Side Chains at the Interface of a Minibinder and an Amycolatopsis ATP-Binding Protein

The starting design is an 80-residue minibinder that lays its first and third helices against a largely helical face of its target, an ATP-binding protein from Amycolatopsis. All structures and binding outcomes here are computer predictions, not measurements.

The target sequence is: MGRTGTRHAYEFPSGSAPPLREVRAWLRDRLGGVGRGTVADTELLTTELVANAHEHADGVTELRVSLPSGRAVVRVEVDDRRPQLKPHRVVNRDPMSPHGRGLALVEAISTDWGVDTGAGIKTVWAEIPVL

The starting binder sequence is: MDEKYDNVHDLYFIFLLELRNLLRSKDPSTREEVEELMEKFKEEFEEVMEDRDDDPEGFAKDMFEDLEEMFEEFLERYFD

Computed backbone of the complex, before any changes:
């Protein structure tokens, strides 16, 4: 009887600037079971990911946050529907690389992060330790 | 041409990292340091914007306002 972790999604309308204050409030409401420092780190990291996706594509489409069962992390995923227009090389599949330009907070505070592409969607994801 | 903080988005993201590092500091004067960081960001943002005429849809202004809101949120939550 394994329990899947809780997962929440926030969908962005196309063509609008992301309402980052609302996103941070939404995160706080969904992360009530983790410590204040982890919530703050998640808010800051998500702000970076969403702002980066918005700046380099015509908009972010979805944000997902989860607390996977059996892992002491908060996982954040941000989708962008136009990954081919301007691939941003700030995230690397090599977890030992120290140089993700433009995603400085992700590199500084996440325990794992990466970029997945497929089916016209680019997803930037990161995991922050729950302490 | 000054290569430091010439790009508005790089300035914003570096500033997020600096804020996070201050919030995790054990220094008793952290509130004052956060307030000083906000003033430094305002000065640097104004310098970057003096050399630009392009802020389509107010994106750079929106990033600046969001960061100010974030400072106020964290100051209230951590130092009320």

On the binder's first helix, His9 hydrogen-bonds to target Glu55, Tyr12, Phe13 and Leu16 lie around target Thr47 and Glu48, and Leu17 touches target Leu105. Binder Arg20 and Arg24 both form salt bridges with target Asp41. On the third helix, Phe59 rests against target His54 and Glu55, Met70 and Phe74 meet target Leu44, and Asp66 and Glu73 face a cluster of target arginines. Binder Arg77 and Tyr78 lie by target Arg36.

The first mutant changes arginine 24 to tyrosine and tyrosine 78 to valine, and predicted binding drops relative to the starting design. Binder Tyr24 hydrogen-bonds to target Asp41 and the Gly37 backbone, but a neutral ring cannot reproduce the salt bridge. Val78 loses the tyrosine's hydrogen bond to the target Arg36 backbone and finds no lasting contact. The whole binder also shifts, so neither mutation can be singled out.

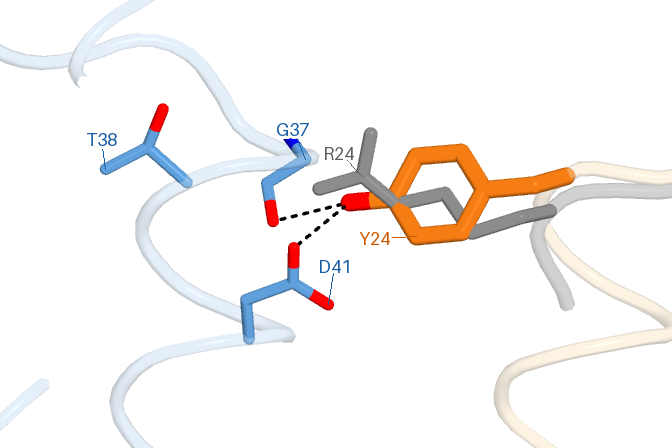
Arginine 24 to tyrosine near target Gly37, Thr38 and Asp41, with the old side chain gray, the new one orange and target residues blue. Throughout, dashed lines are the polar contacts of just the one model drawn; the text goes by what most predictions agree on, which may be fewer bonds.

Changing aspartate 66 to glycine in the third helix is predicted to disfavor binding. The aspartate rests on target Leu20 and forms a salt bridge with target Arg24, which glycine only grazes. Binder Glu69 takes up a bridge to that arginine, apparently without making good the loss. Glycine may also loosen the helix.

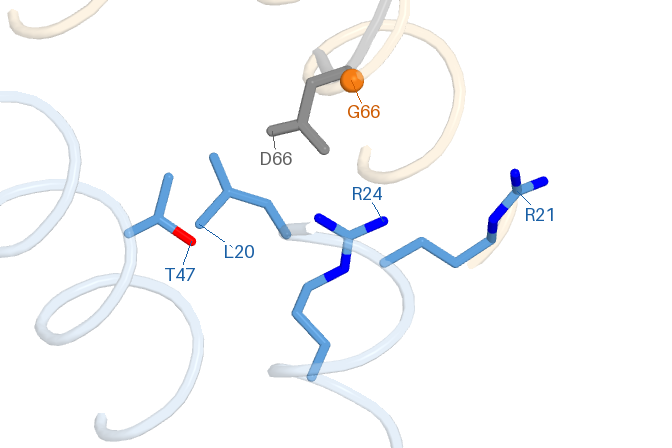
Aspartate 66 to glycine, with target Leu20, Arg21, Arg24 and Thr47.

Mutating methionine 1 to asparagine and phenylalanine 13 to histidine improves predicted affinity. Position 1 makes no lasting target contact in either form. Binder Phe13 lies against target Glu48, Ala51 and Asn52, whereas His13 meets target Arg101 and Gly102, and a smaller, polar ring plausibly suits these charged surroundings. Binder Leu16 also gains target Leu105, and Tyr78 gains a hydrogen bond to target Glu43. Histidine is the likelier cause, though it is not tested alone. Both mutations are carried forward in the best design so far.

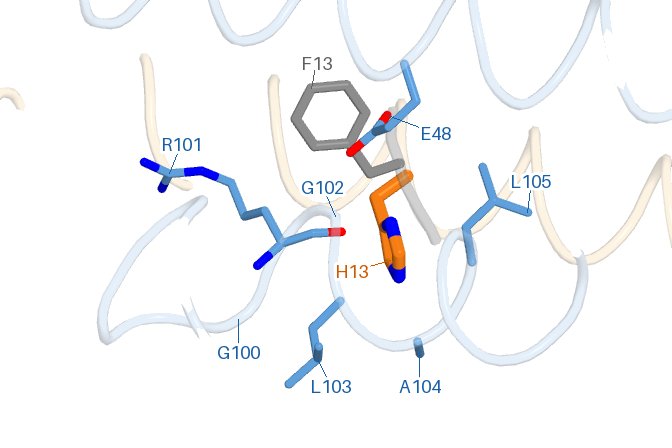
Phenylalanine 13 to histidine, with target Glu48, Arg101, Gly102 and Leu105.

With histidine 13 returned to phenylalanine and arginine 20 changed to histidine, the binder is expected to bind less tightly. Binder Phe13 retains the contacts with target Arg101 and Gly102 and adds Glu48. Binder His20, shorter than arginine and mostly uncharged, trades the salt bridge with target Asp41 for a hydrogen bond and no longer reaches target Leu44 or the Ala108 backbone. Either mutation could contribute to the decline.

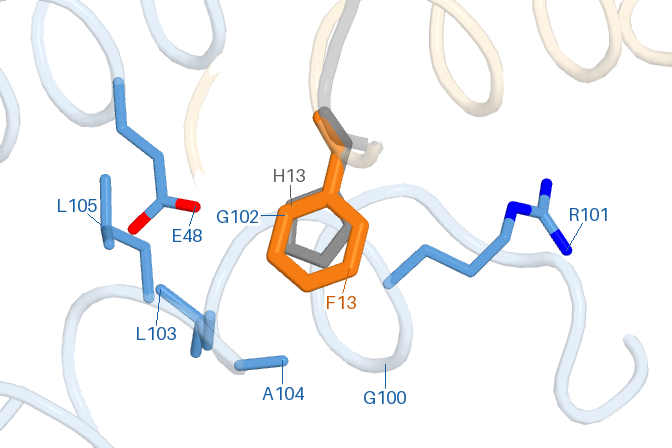
Histidine 13 to phenylalanine, with target Glu48, Arg101, Gly102 and Leu105.

Carrying tyrosine 78 to methionine, the binder is predicted to bind worse than the best design so far. The tyrosine lies against target Arg36, Ala40 and Glu43 and hydrogen-bonds to the glutamate. Methionine has neither ring nor hydroxyl and keeps no lasting contact, while binder Tyr12 and Leu16 lose touch with target Thr47. A flexible, nonpolar chain seems a poor match for this partly polar patch.

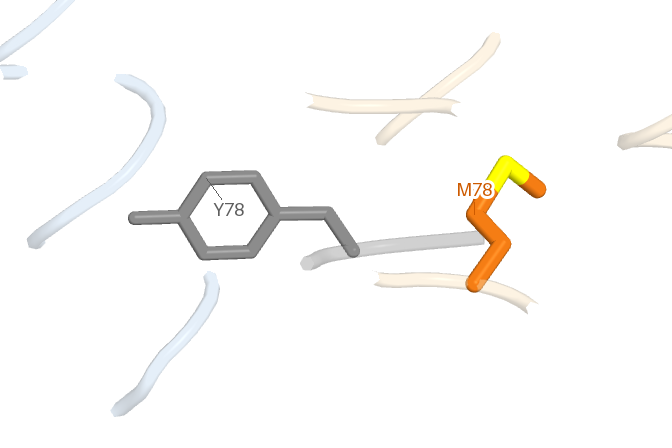
Tyrosine 78 to methionine, with the old binder laid onto the new pose and no target residue close enough to draw.

Given phenylalanine 74 to isoleucine, predicted binding falls. The phenyl ring spans target Ala40, Glu43 and Leu44, but isoleucine holds none of them, and neighboring binder Tyr78 loses target Glu43. Both side chains are hydrophobic, so the difference probably lies in reach and shape.

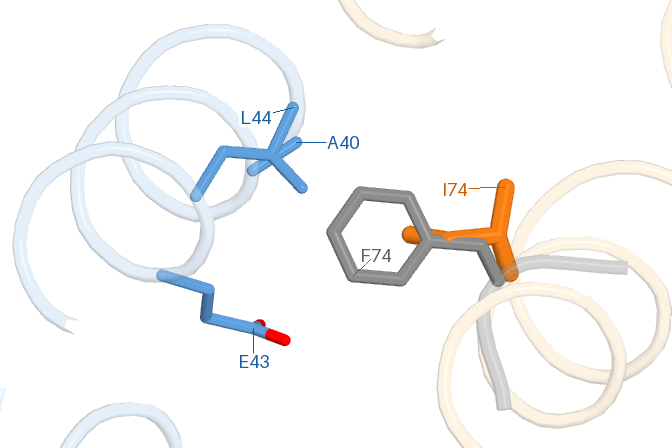
Phenylalanine 74 to isoleucine, with target Ala40, Glu43 and Leu44.

Changing arginine 20 to tyrosine together with tyrosine 78 to methionine disfavors binding in the prediction. Binder Tyr20 covers target Leu44, Leu105, Ala108 and Ile109 and preserves the hydrogen bond to the Ala108 backbone, but gives up the salt bridge with target Asp41. Met78 again disengages. Since that mutation is unfavorable alone, this mutant shows only that Tyr20 does not rescue it.

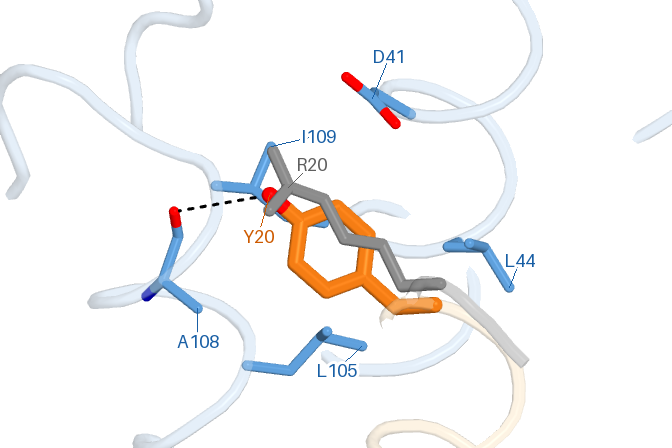
Arginine 20 to tyrosine, with target Asp41, Leu44, Leu105, Ala108 and Ile109.

Mutating arginine 77 to methionine greatly weakens predicted affinity. Methionine keeps the backbone hydrogen bond to target Arg36 and removes a positive charge from beside target Arg28, which might seem helpful. However, it loses the packing on Arg28 and cannot form the salt bridge with target Glu43 that Arg77 makes in the starting design. Binder Leu16 also slips from target Thr47 and Glu48. The local contacts do not fully explain so large a loss.

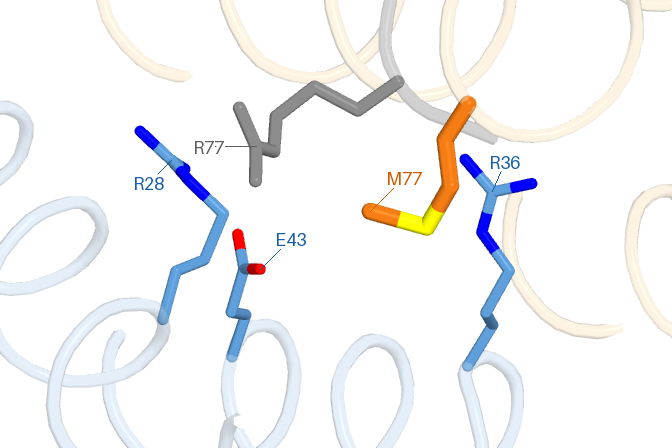
Arginine 77 to methionine, with target Arg28, Arg36 and Glu43.

Following glutamate 73 to aspartate, the binder is expected to hold the target less tightly. Glutamate touches target Arg21 and forms salt bridges with target Arg24 and Arg28. Aspartate, one carbon shorter, keeps only the bridge to Arg28 and remains near the like charge of target Glu43. The charge is unchanged, which suggests that length matters in spanning the arginine cluster.

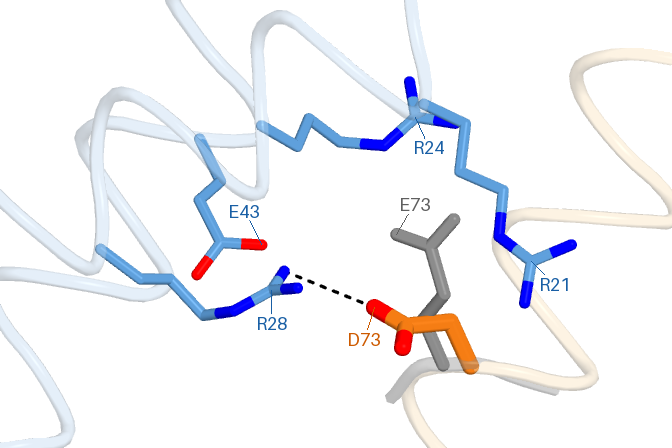
Glutamate 73 to aspartate, with target Arg21, Arg24, Arg28 and Glu43.

With phenylalanine 74 changed to tryptophan, the binder is predicted to bind far worse than the best design so far. The indole still touches target Ala40 and Leu44 and even hydrogen-bonds to target Glu43. Yet binder Leu16 loses target Glu48, Met70 loses target Thr47, and Tyr78 no longer packs against target Glu43. The larger ring may disturb the seating of both helices. Taken with isoleucine, this suggests a site that is particular about size and shape.

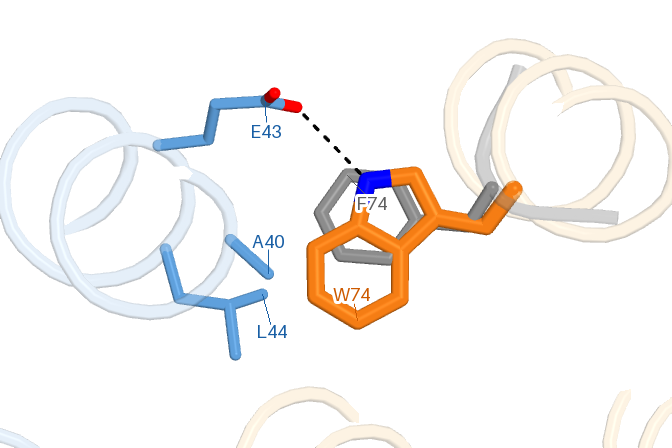
Phenylalanine 74 to tryptophan, with target Ala40, Glu43 and Leu44.

Given leucine 16 to tyrosine and phenylalanine 74 to tyrosine, predicted binding drops steeply. The complex cannot be modelled reliably, so the new contacts are unknown. Binder Leu16 normally fits among target Thr47, Glu48 and Leu105, and Phe74 beside target Leu44. Added bulk and a hydroxyl could upset either site, but their effects cannot be separated.

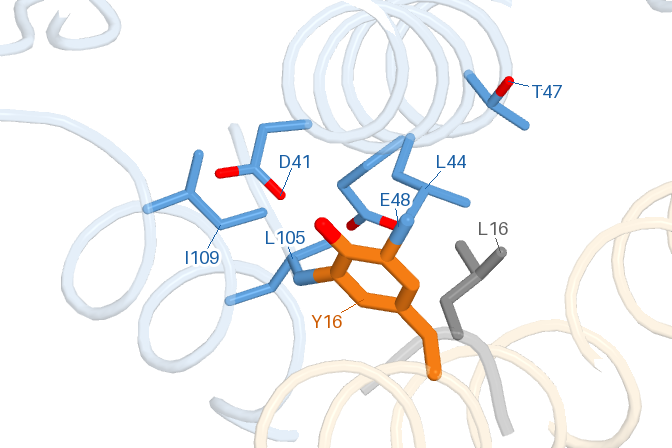
Leucine 16 to tyrosine, with target Leu44, Thr47, Glu48 and Leu105.

Changing asparagine 1 to phenylalanine and histidine 9 to lysine has a roughly neutral influence on predicted binding. Position 1 again stays clear of the target. Binder His9 hydrogen-bonds to target Asn52 and Glu55, while Lys9 forms a salt bridge with Glu55, perhaps an even exchange of polar contacts. Neither mutation is kept.

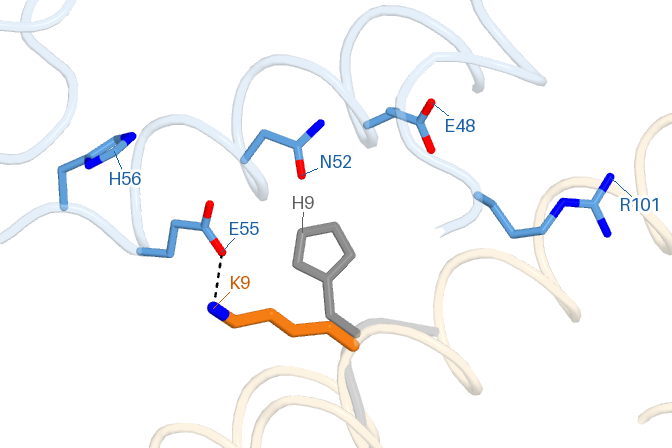
Histidine 9 to lysine, with target Glu48, Asn52, Glu55 and Arg101.

Mutating methionine 70 to leucine improves predicted affinity. Leucine keeps the packing against target Arg24 and Leu44 while giving up target Thr47, and binder Glu69 now touches target Arg21. The contacts alone do not explain the gain. Leucine is less flexible than methionine and favors helices, so it may present a better-formed hydrophobic surface. This mutant becomes the best design so far, with Asn1, His13 and Leu70.

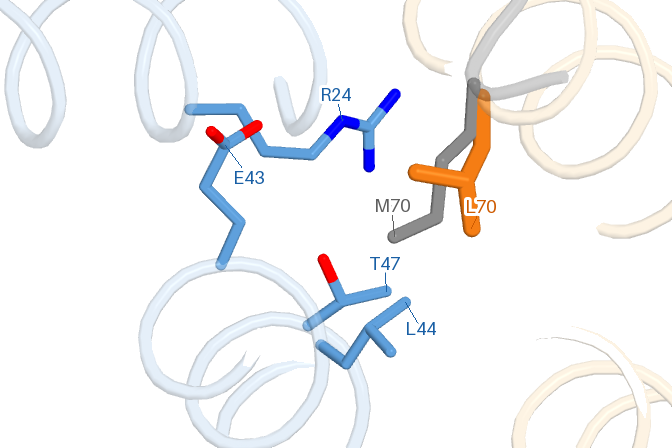
Methionine 70 to leucine, with target Arg24, Glu43, Leu44 and Thr47.

Following tyrosine 78 to methionine in this new background, the binder is expected to bind less tightly. The packing on target Arg36 and Ala40 and the hydrogen bond to target Glu43 disappear, and binder Leu23 also leaves target Ala40. Binder Arg77 gains a salt bridge with target Glu43, as it does in the earlier Met78 mutants, but this appears not to replace the tyrosine.

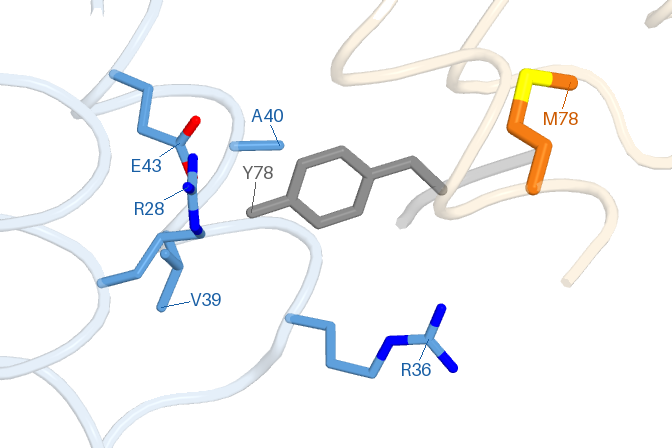
Tyrosine 78 to methionine, with target Arg28, Arg36, Val39, Ala40 and Glu43.

Carrying phenylalanine 74 to isoleucine alongside Leu70, the binder is predicted to bind worse than the best design so far. Isoleucine again fails to engage target Ala40, Glu43 and Leu44, and binder Leu23 loses target Ala40 too. The preference for the phenyl ring thus holds with either residue at position 70.

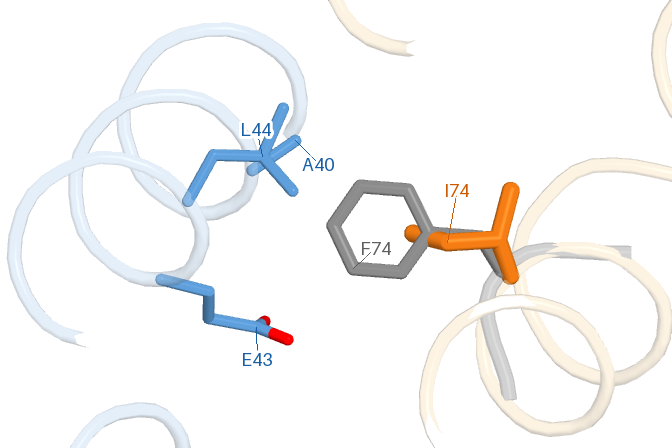
Phenylalanine 74 to isoleucine, with target Ala40, Glu43 and Leu44.

Given leucine 16 to methionine and leucine 17 to alanine, predicted binding falls sharply, and no dependable pose emerges. Both leucines normally touch target Leu105, and binder Leu16 also meets target Thr47 and Glu48. Making one more flexible and shortening the other may dismantle this hydrophobic patch, though the share of each is unknown.

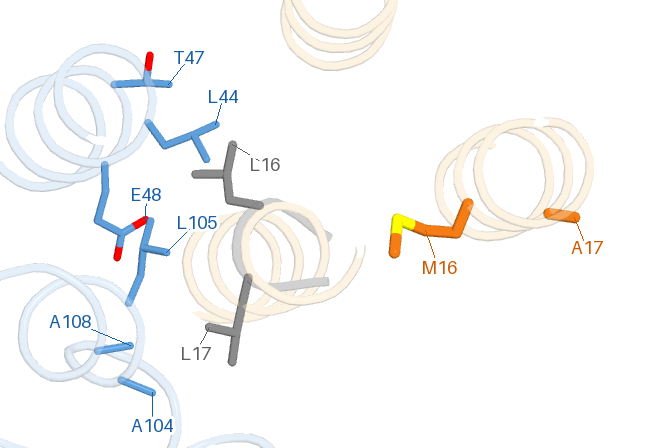
Leucine 16 to methionine and leucine 17 to alanine, laid onto the earlier design's pose, with target Leu44, Thr47, Glu48 and Leu105.

Changing leucine 16 to asparagine in the first helix is predicted to strongly disfavor binding. Asparagine hydrogen-bonds to target Glu48 but abandons the leucine's packing, and binder Arg20 also loses target Leu105. Here position 16 is tested alone, and a polar amide seems unable to replace a well-fitted hydrophobic side chain of similar size.

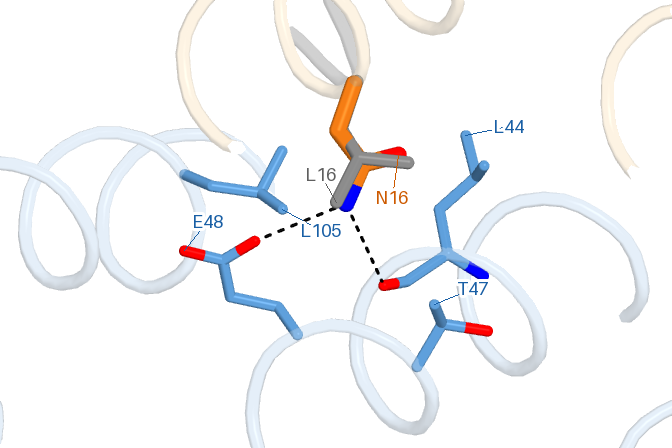
Leucine 16 to asparagine, with target Leu44, Thr47, Glu48 and Leu105.

Mutating aspartate 6 to tyrosine and isoleucine 14 to leucine weakens predicted affinity. Neither position makes lasting contact with the target before or after, so direct contacts offer no explanation. Binder Leu23 loses target Ala40 and Tyr78 loses its hydrogen bond to target Glu43, which may reflect an indirect change in how the helices sit.

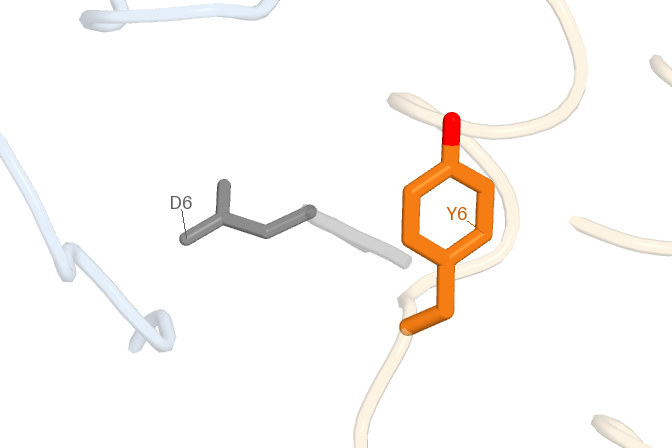
Aspartate 6 to tyrosine, with the old binder laid onto the new pose and no target residue close enough to draw.

The best design overall carries methionine 1 to asparagine, phenylalanine 13 to histidine and methionine 70 to leucine. It is predicted to bind far better than the starting design, with a confidently modelled interface in which binder His13 hydrogen-bonds to target Glu48 and rests against target Arg101.

Its sequence is: NDEKYDNVHDLYHIFLLELRNLLRSKDPSTREEVEELMEKFKEEFEEVMEDRDDDPEGFAKDMFEDLEELFEEFLERYFD

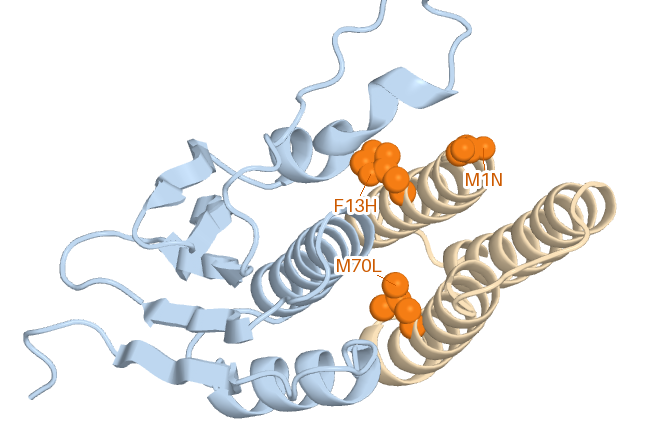
The final complex, with the target pale blue, the binder pale orange and the side chains that differ from the start as orange spheres.

For this target, the predictions favor closely fitted hydrophobic side chains around target Leu44 and Leu105: leucine at binder positions 16 and 70 and phenylalanine at 74. Around this core they favor Asp66 and the long reach of Glu73 toward the target's arginines, Arg77 near target Arg28 and Arg36, and Tyr78 against target Ala40 and Glu43. Evidence from paired mutations, which is less certain, supports histidine at binder position 13, leucine at 17 and arginines at 20 and 24, while positions 1 and 9 appear more tolerant.

The predictions argue against a polar residue at binder position 16, a smaller or bulkier one at 74, shortening or removing the acids at 73 and 66, and methionine at 77 or 78. As Asn16 and Trp74 illustrate, a new hydrogen bond is not expected to pay for disturbing the packing at the center of this interface.